Changing the side chains of a nanobody against Legionella ferrous iron transporter A

The site on ferrous iron transporter A from Legionella poses a problem of mixed chemistry. Its helices and strands place oily side chains near charged ones, so a binder must cover nonpolar surface while finding partners for the polar groups it takes away from water.

Target sequence: MQISELKQGDKVRLVSFGATDMQYRRRLLSLGITCGVEFSVVRMAPLGCPVQIEVRGTFLTLRKDEASQLVLEHL

Starting nanobody: EVQLVESGGGLVQPGGSLRLSCAASGFTSSINVMGWFRQAPGQEREFVALILRNRPFTDYSDSARGRFTISRDNAKNTVYLQMNSLKPEDTGVYFCAADPFIPVFPDGYWAYWGQGTQVTVSS

Predicted starting complex, target first:
């Protein structure tokens, strides 16, 4: 599944980066976002972007256009 | 909410140093990232540095890396930017920013902003 399919309260795992831009992928990795990591959707803006997540006590803001290629699965 | 107040700006010669401070007040317990941006006349505001509250993580723009150091004092809810080897290109208004959520690219959305402090590097 993709980031556009998420709803507030969802719990998901990152399966792969897919075709994610190399710089964005490097940023995610530096913040501890690796394949297999689990995260929850804490908040979504009314238009579905940005998506605010919590992963291992770290709170991140994801933008739909930057994160659209991430491959996710529901937990 | 959260208020940010910058200080420490001024006039300095090329090669000089300045230390900026940003004091946060209000609902600061929710803040997880703080950072510095700058804006030169006629240009877009650009990222300089950020620091995470609860992890030993810092990040810098290419122009800042090696010359600037961001640090924090969590007891005072204050972040600092030590700027060394200043160049005329560093001239601009420096803004403090804070957010409950860390943006993946640092040029992204930040919820709270200070008023800015002027830094001028000129002979």
């Amino acid at each position: 599944m993709q980031i556009s399919e998420l709803k507030q309260g969802d719990k998901v795992r990152l399966v792969s980066f897919g075709a994610t831009d190399m710089q964005y992928r490097r940023r995610l990795l530096s913040l501890g976002i690796t394949c297999g990591v689990e995260f929850s959707v804490v908040r979504m803006a009314p238009l579905g972007c940005p998506v605010q997540i919590e992963v291992r006590g770290t709170f991140l803001t994801l933008r739909k256009d930057e994160a659209s290629q991430l491959v996710l699965e529901h937990l | 909410e959260v208020q940010l107040v910058e200080s420490g700006g001024g006039l300095v010669q090329p090669g000089g140093s300045l230390r900026l401070s940003c004091a946060a007040s209000g609902f600061t317990s929710s803040i997880n990232v703080m950072g510095w941006f700058r804006q030169a006349p006629g240009q877009e505001r650009e990222f300089v540095a950020l620091i995470l509250r609860n992890r030993p993580f810092t990040d810098y723009s290419d122009s800042a890396r090696g010359r600037f150091t961001i640090s924090r004092d969590n007891a005072k809810n204050t972040v600092y930017l030590q700027m060394n080897s200043l160049k005329p290109e560093d001239t601009g208004v420096y803004f403090c920013a804070a957010d409950p959520f860390i943006p993946v690219f640092p040029d992204g959305y930040w919820a709270y902003w200070g008023q800015g402090t002027q830094v001028t590097v000129s002979s």

Every structure here is computed, and every verdict on binding is a prediction drawn from a modelled interface, not a measurement. Each candidate is made from the baseline, the best design so far, and compared with it. Residues are numbered sequentially along each chain, and CDR1 to CDR3 are the nanobody's binding loops.

1. R55K is predicted to be neutral. In CDR2, Arg55 hydrogen-bonds to target Thr58 and to the backbone of target Leu31. The shorter lysine keeps only the Thr58 bond, while the nanobody's Val104 gains packing against Leu31. The loss and gain may offset each other, and the baseline keeps arginine.

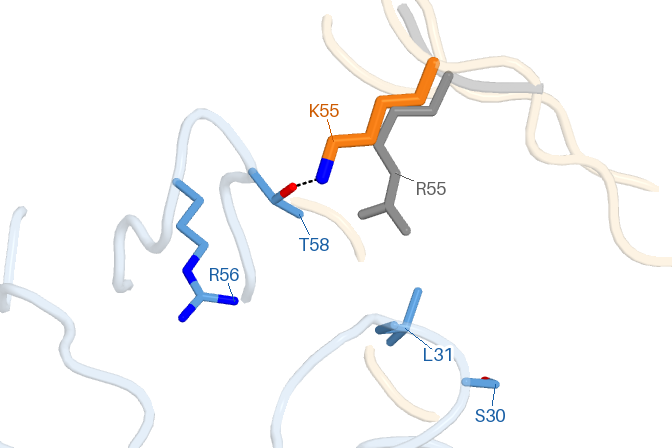
R55K near target Ser30, Leu31, Arg56 and Thr58, with the old side chain gray, the new one orange and target residues blue. Dashes in these pictures mark polar contacts in a single prediction; only those that persist from model to model count as bonds in the text.

2. With I102M, predicted affinity is higher. Either residue at this CDR3 position pairs its backbone with target Phe59 and Thr61 and rests against target Leu60, and methionine adds contact with target Leu31. Elsewhere, the nanobody's Asn32 meets Phe59 and its Phe105 leaves target Glu66. A flexible, unbranched side chain may settle more easily between the leucines. Met102 enters the baseline.

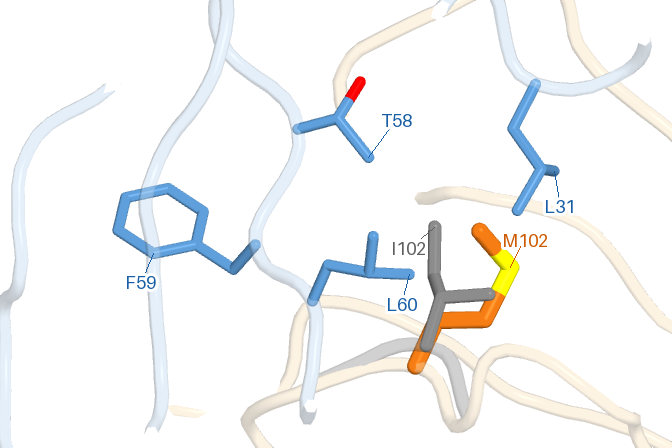
I102M beside target Leu31, Thr58, Phe59 and Leu60.

3. D59L reduces predicted binding. Asp59 in CDR2 forms a salt bridge with target Arg27, whereas leucine can only lean against that side chain. Losing the charge pair probably costs more than is recovered, even though the nanobody's Arg55 gains a hydrogen bond to the backbone of target Leu31. Asp59 stays.

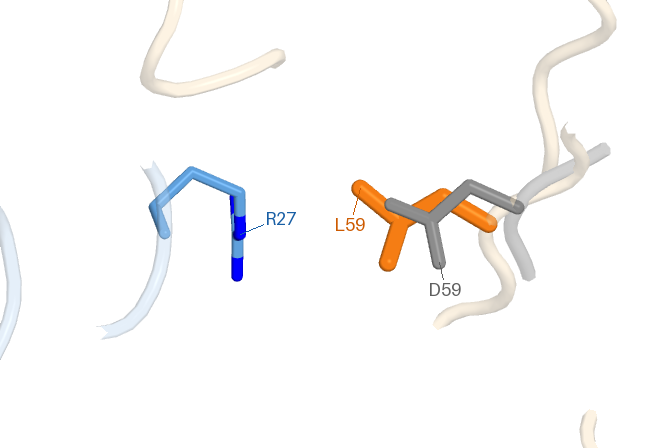
D59L beside target Arg27.

4. F101M+M102V+F105R is predicted to be strongly deleterious. In the baseline's CDR3, Phe101 covers a patch including target Val42, Gln52, Phe59 and Leu60, Met102 touches target Leu31 and Leu60, and Phe105 lies against target Gln23, Tyr24 and Arg27. The candidate cannot be placed reliably on the target. Lost aromatic packing, a shorter side chain at 102 and a positive charge near Arg27 are all possible causes. None of the mutations is kept.

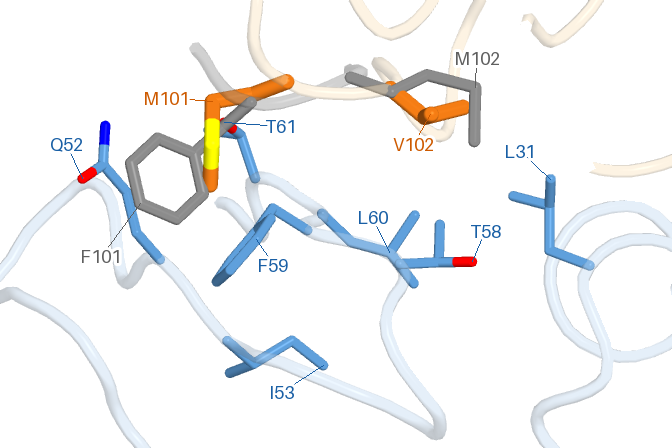
F101M and M102V among target Leu31, Gln52, Phe59, Leu60 and Thr61.

5. With V104F, the modelled interface deteriorates sharply. Val104 in CDR3 nestles against target Tyr24, Arg27 and Leu28, and its backbone hydrogen-bonds to Arg27. No dependable binding geometry emerges for phenylalanine, suggesting that the space beside this helix is too tight for a ring. Valine remains.

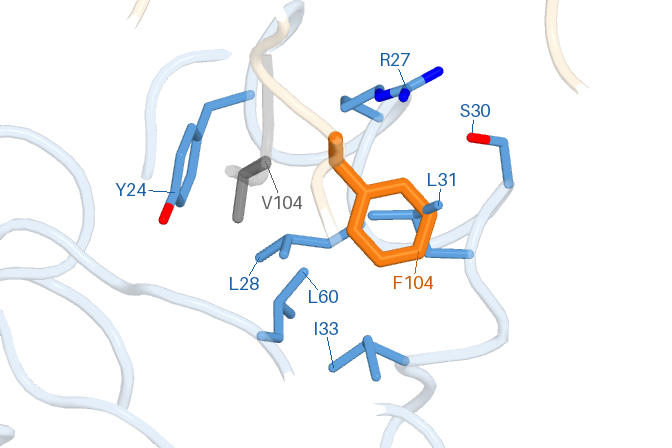
V104F laid onto the baseline's pose, near target Tyr24, Arg27, Leu28, Leu31 and Leu60.

6. N32S+F57Y+F105S improves predicted binding. Ser105 trades the phenyl ring's packing for hydrogen bonds to target Arg27 and Glu66, a plausible match of a small hydroxyl to charged neighbours. In CDR2, Tyr57 keeps the contact with target Leu31 and adds packing and a hydrogen bond to target Ser30. In CDR1, Ser32 only grazes target Phe59, where asparagine packed. The nanobody's Val104 also rearranges, giving up Arg27 for Leu31 and a backbone hydrogen bond with target Thr61. No single mutation can take the credit, and all three join the baseline.

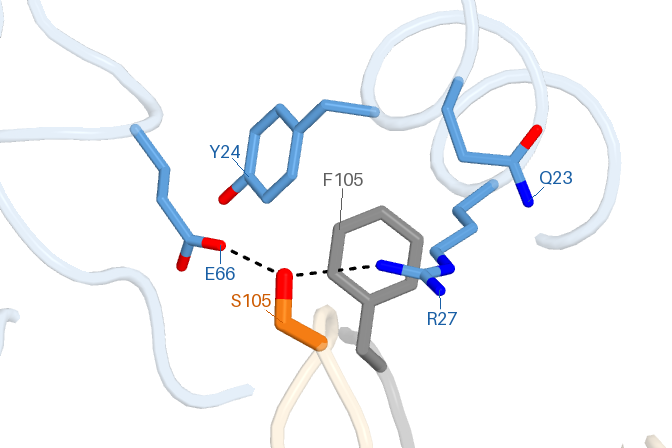
F105S beside target Gln23, Tyr24, Arg27 and Glu66.

7. N54F leaves predicted binding essentially unchanged. Neither asparagine nor phenylalanine at this CDR2 position makes lasting contact with the target, which may be why so different a side chain matters so little. The baseline stays as it is.

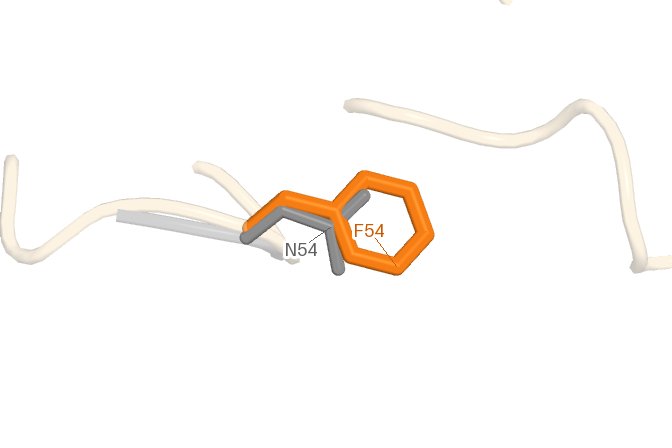
N54F, with no target residue close enough to draw.

8. For Y57F+F101W+S105D, predicted affinity is much lower. The mutations remove the hydroxyl that bonds to target Ser30, enlarge the ring lying against target Val42 and Phe59, and put an acid where serine bonds to target Glu66. Any of these could hurt, but the model finds no trustworthy arrangement in which to inspect them. The candidate is dropped.

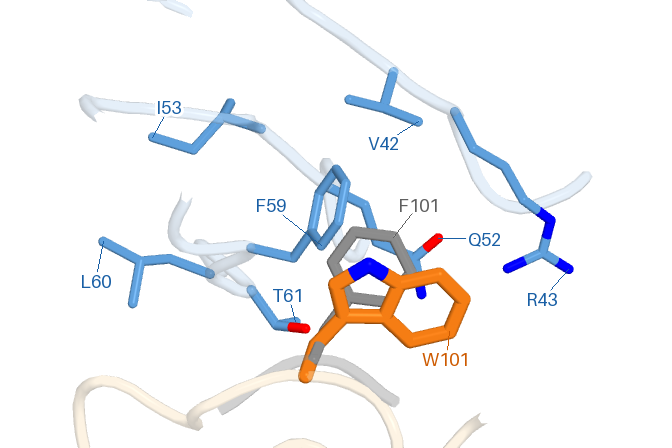
F101W among target Val42, Gln52, Phe59 and Leu60.

9. P56D is predicted to be neutral. Swapping a rigid proline for a charged aspartate might alter CDR2, but neither residue engages the target consistently. Proline is retained.

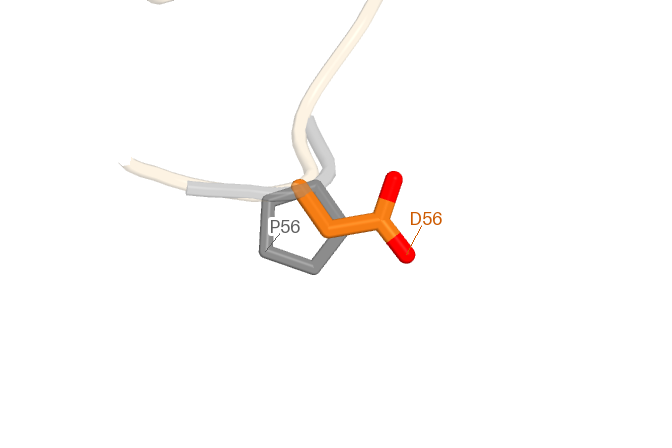
P56D, with no target residue close enough to draw.

10. F101Y+S105D greatly reduces predicted binding. Tyr101 still meets target Gln52, Phe59 and Leu60 but loses target Val42, perhaps because its hydroxyl suits that nonpolar spot poorly. Asp105 replaces serine's hydrogen bonds with a negative charge close to target Glu66. Repulsion is a likely contributor, although the two effects are not separated. Neither mutation is carried forward.

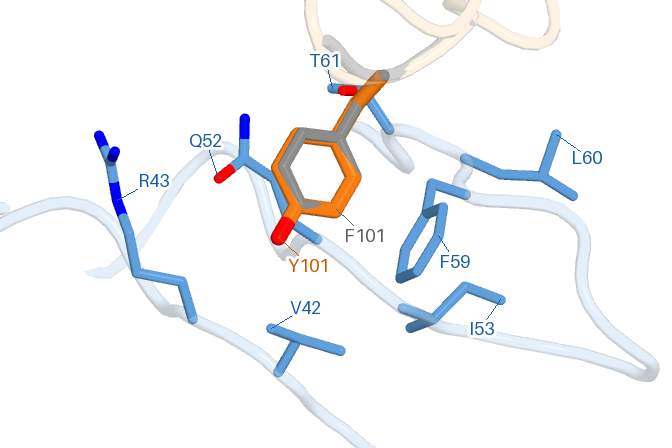
F101Y among target Val42, Gln52, Phe59 and Leu60.

11. With Y57F+F101Y+M102I, the modelled interface deteriorates. Phe57 loses the hydrogen bond to target Ser30 and only brushes that residue and target Leu31, while Tyr101 again misses target Val42. Ile102 keeps the same partners as methionine, including Leu31, so reach alone does not explain methionine's earlier advantage. The nanobody's Arg55 loses its bond to the Leu31 backbone, and its Val104 regains one to target Arg27. The baseline stands.

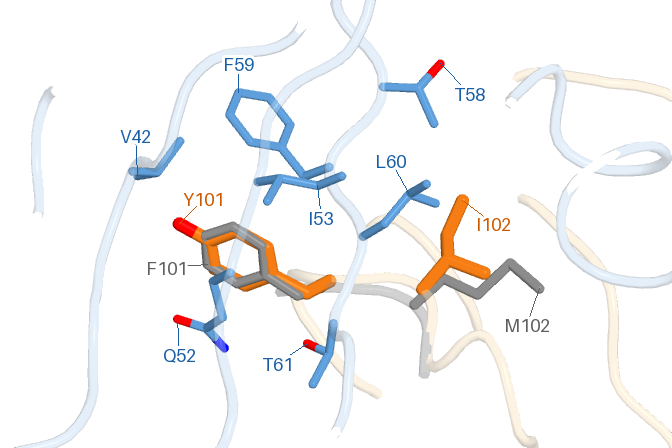
F101Y and M102I near target Val42, Gln52, Phe59, Leu60 and Thr61.

12. S32Y+M102F+P103T is predicted to be highly deleterious. In the baseline, Ser32 and Pro103 make only glancing contact with target Phe59 and Thr61 respectively, while Met102 pairs its backbone with both. The candidate has no reliable placement. New rings might crowd the target strand, or losing proline might loosen CDR3. All three mutations are discarded.

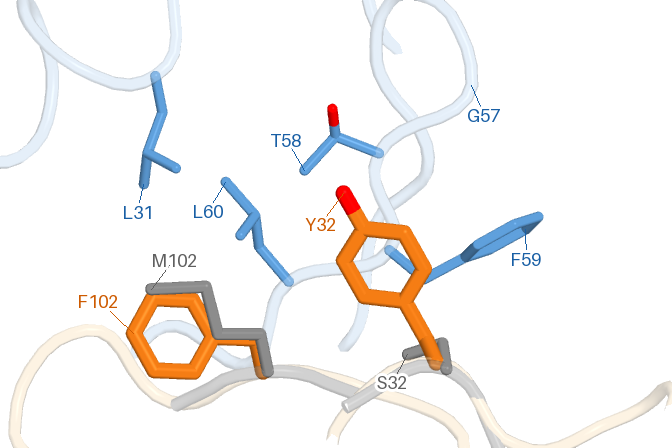
M102F and S32Y near target Leu31, Thr58, Phe59 and Leu60.

13. With Y57N, predicted affinity is far lower. Tyr57 both covers target Ser30 and Leu31 and hydrogen-bonds to the serine, whereas asparagine yields no convincing complex. Its amide can form hydrogen bonds, but it probably lacks the reach and ring surface this position needs. Tyrosine stays.

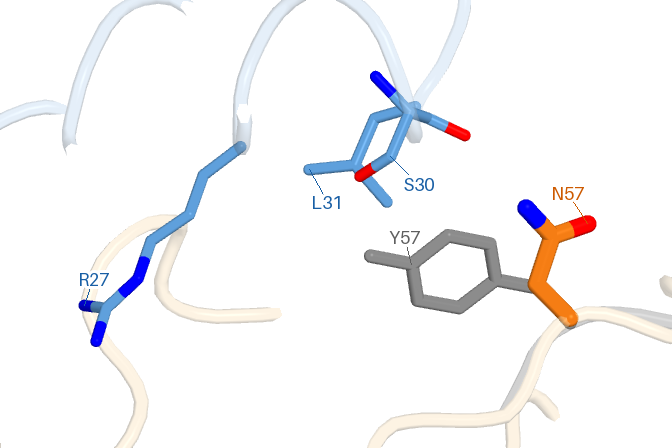
Y57N beside target Arg27, Ser30 and Leu31.

14. F101Q+V104Y sharply reduces predicted binding. The baseline's Val104 sits among target Tyr24, Leu28, Leu31, Leu60 and Leu62, and its Phe101 covers the neighbouring strands. How the candidate would sit is uncertain. Tyrosine may overfill the pocket, as inferred for phenylalanine, and polar glutamine may be a poor substitute for a phenyl ring. Neither is adopted.

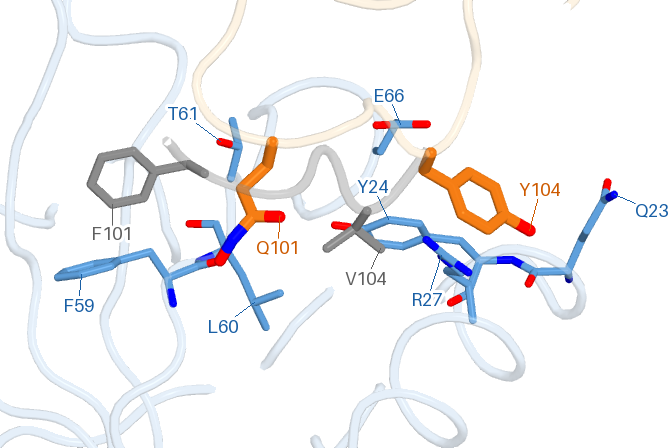
V104Y and F101Q near target Tyr24, Arg27, Phe59, Leu60 and Thr61.

15. N54F+A111R is predicted to be beneficial. Neither position 54 in CDR2 nor 111 in CDR3 holds a steady contact with the target, before or after, so contacts do not explain the gain. N54F alone is predicted to be neutral on this same baseline, which points to Arg111, either by itself or together with Phe54. Both enter the baseline.

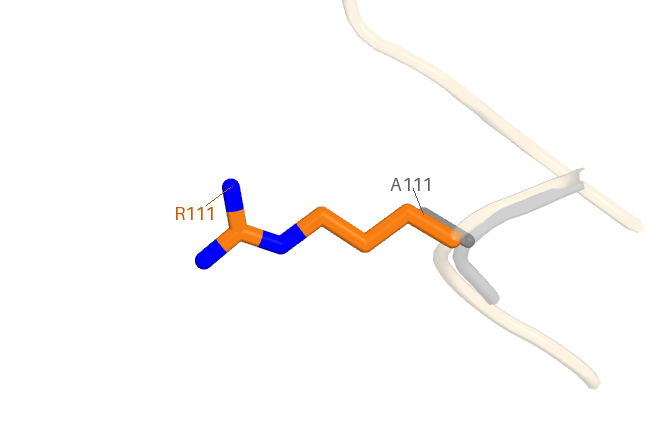
A111R, with no target residue close enough to draw.

16. For Y57F+V104I, predicted affinity is lower. Phe57 still lies against target Ser30 and Leu31 but cannot hydrogen-bond to the serine. Ile104 keeps the backbone bond to target Thr61 and most of valine's packing, but loses Leu31. The missing hydroxyl, the extra bulk or both may be responsible, and the baseline is retained.

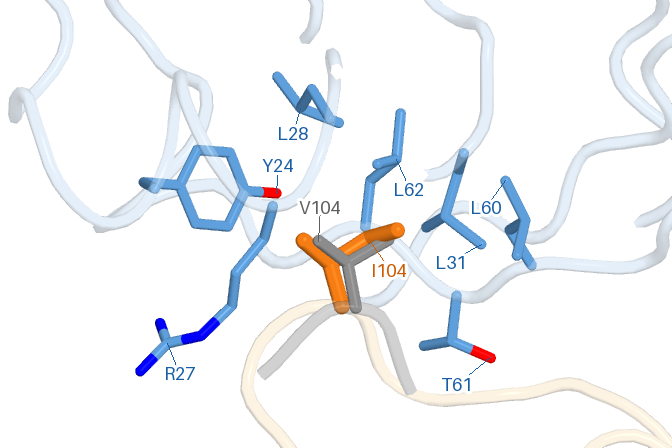
V104I among target Tyr24, Leu28, Leu31, Leu60, Thr61 and Leu62.

The best design overall carries N32S+N54F+F57Y+I102M+F105S+A111R. Its interface is modelled with confidence, and its predicted affinity is much higher than that of the starting nanobody.

Final sequence: EVQLVESGGGLVQPGGSLRLSCAASGFTSSISVMGWFRQAPGQEREFVALILRFRPYTDYSDSARGRFTISRDNAKNTVYLQMNSLKPEDTGVYFCAADPFMPVSPDGYWRYWGQGTQVTVSS

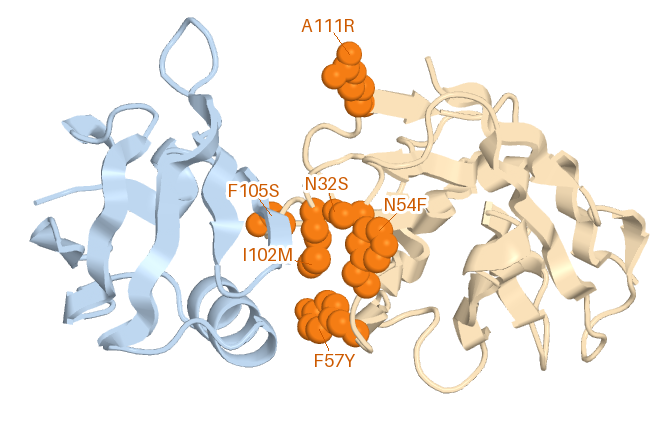
The whole final complex, with the target pale blue, the nanobody pale orange and side chains that differ from the start as orange spheres.

Against this target, the predictions favor a CDR3 whose backbone pairs with target Phe59 and Thr61 and whose nonpolar side chains are closely sized to the surface. That means phenylalanine at 101 over target Val42, Gln52, Phe59 and Leu60, methionine at 102 against target Leu31 and Leu60, and a compact valine at 104 in the leucine-rich pocket.

Around this core, they favor polar partners: Tyr57 for target Ser30, Asp59 for target Arg27, arginine or lysine at 55 for target Thr58, and a small, uncharged Ser105 between target Arg27 and Glu66. They argue against a ring at nanobody position 104, a short polar residue at 57 and a nonpolar replacement for Asp59. Replacing Phe101, removing the Tyr57 hydroxyl or putting a charge at 105 also looks unfavorable, although that evidence comes only from combined mutations.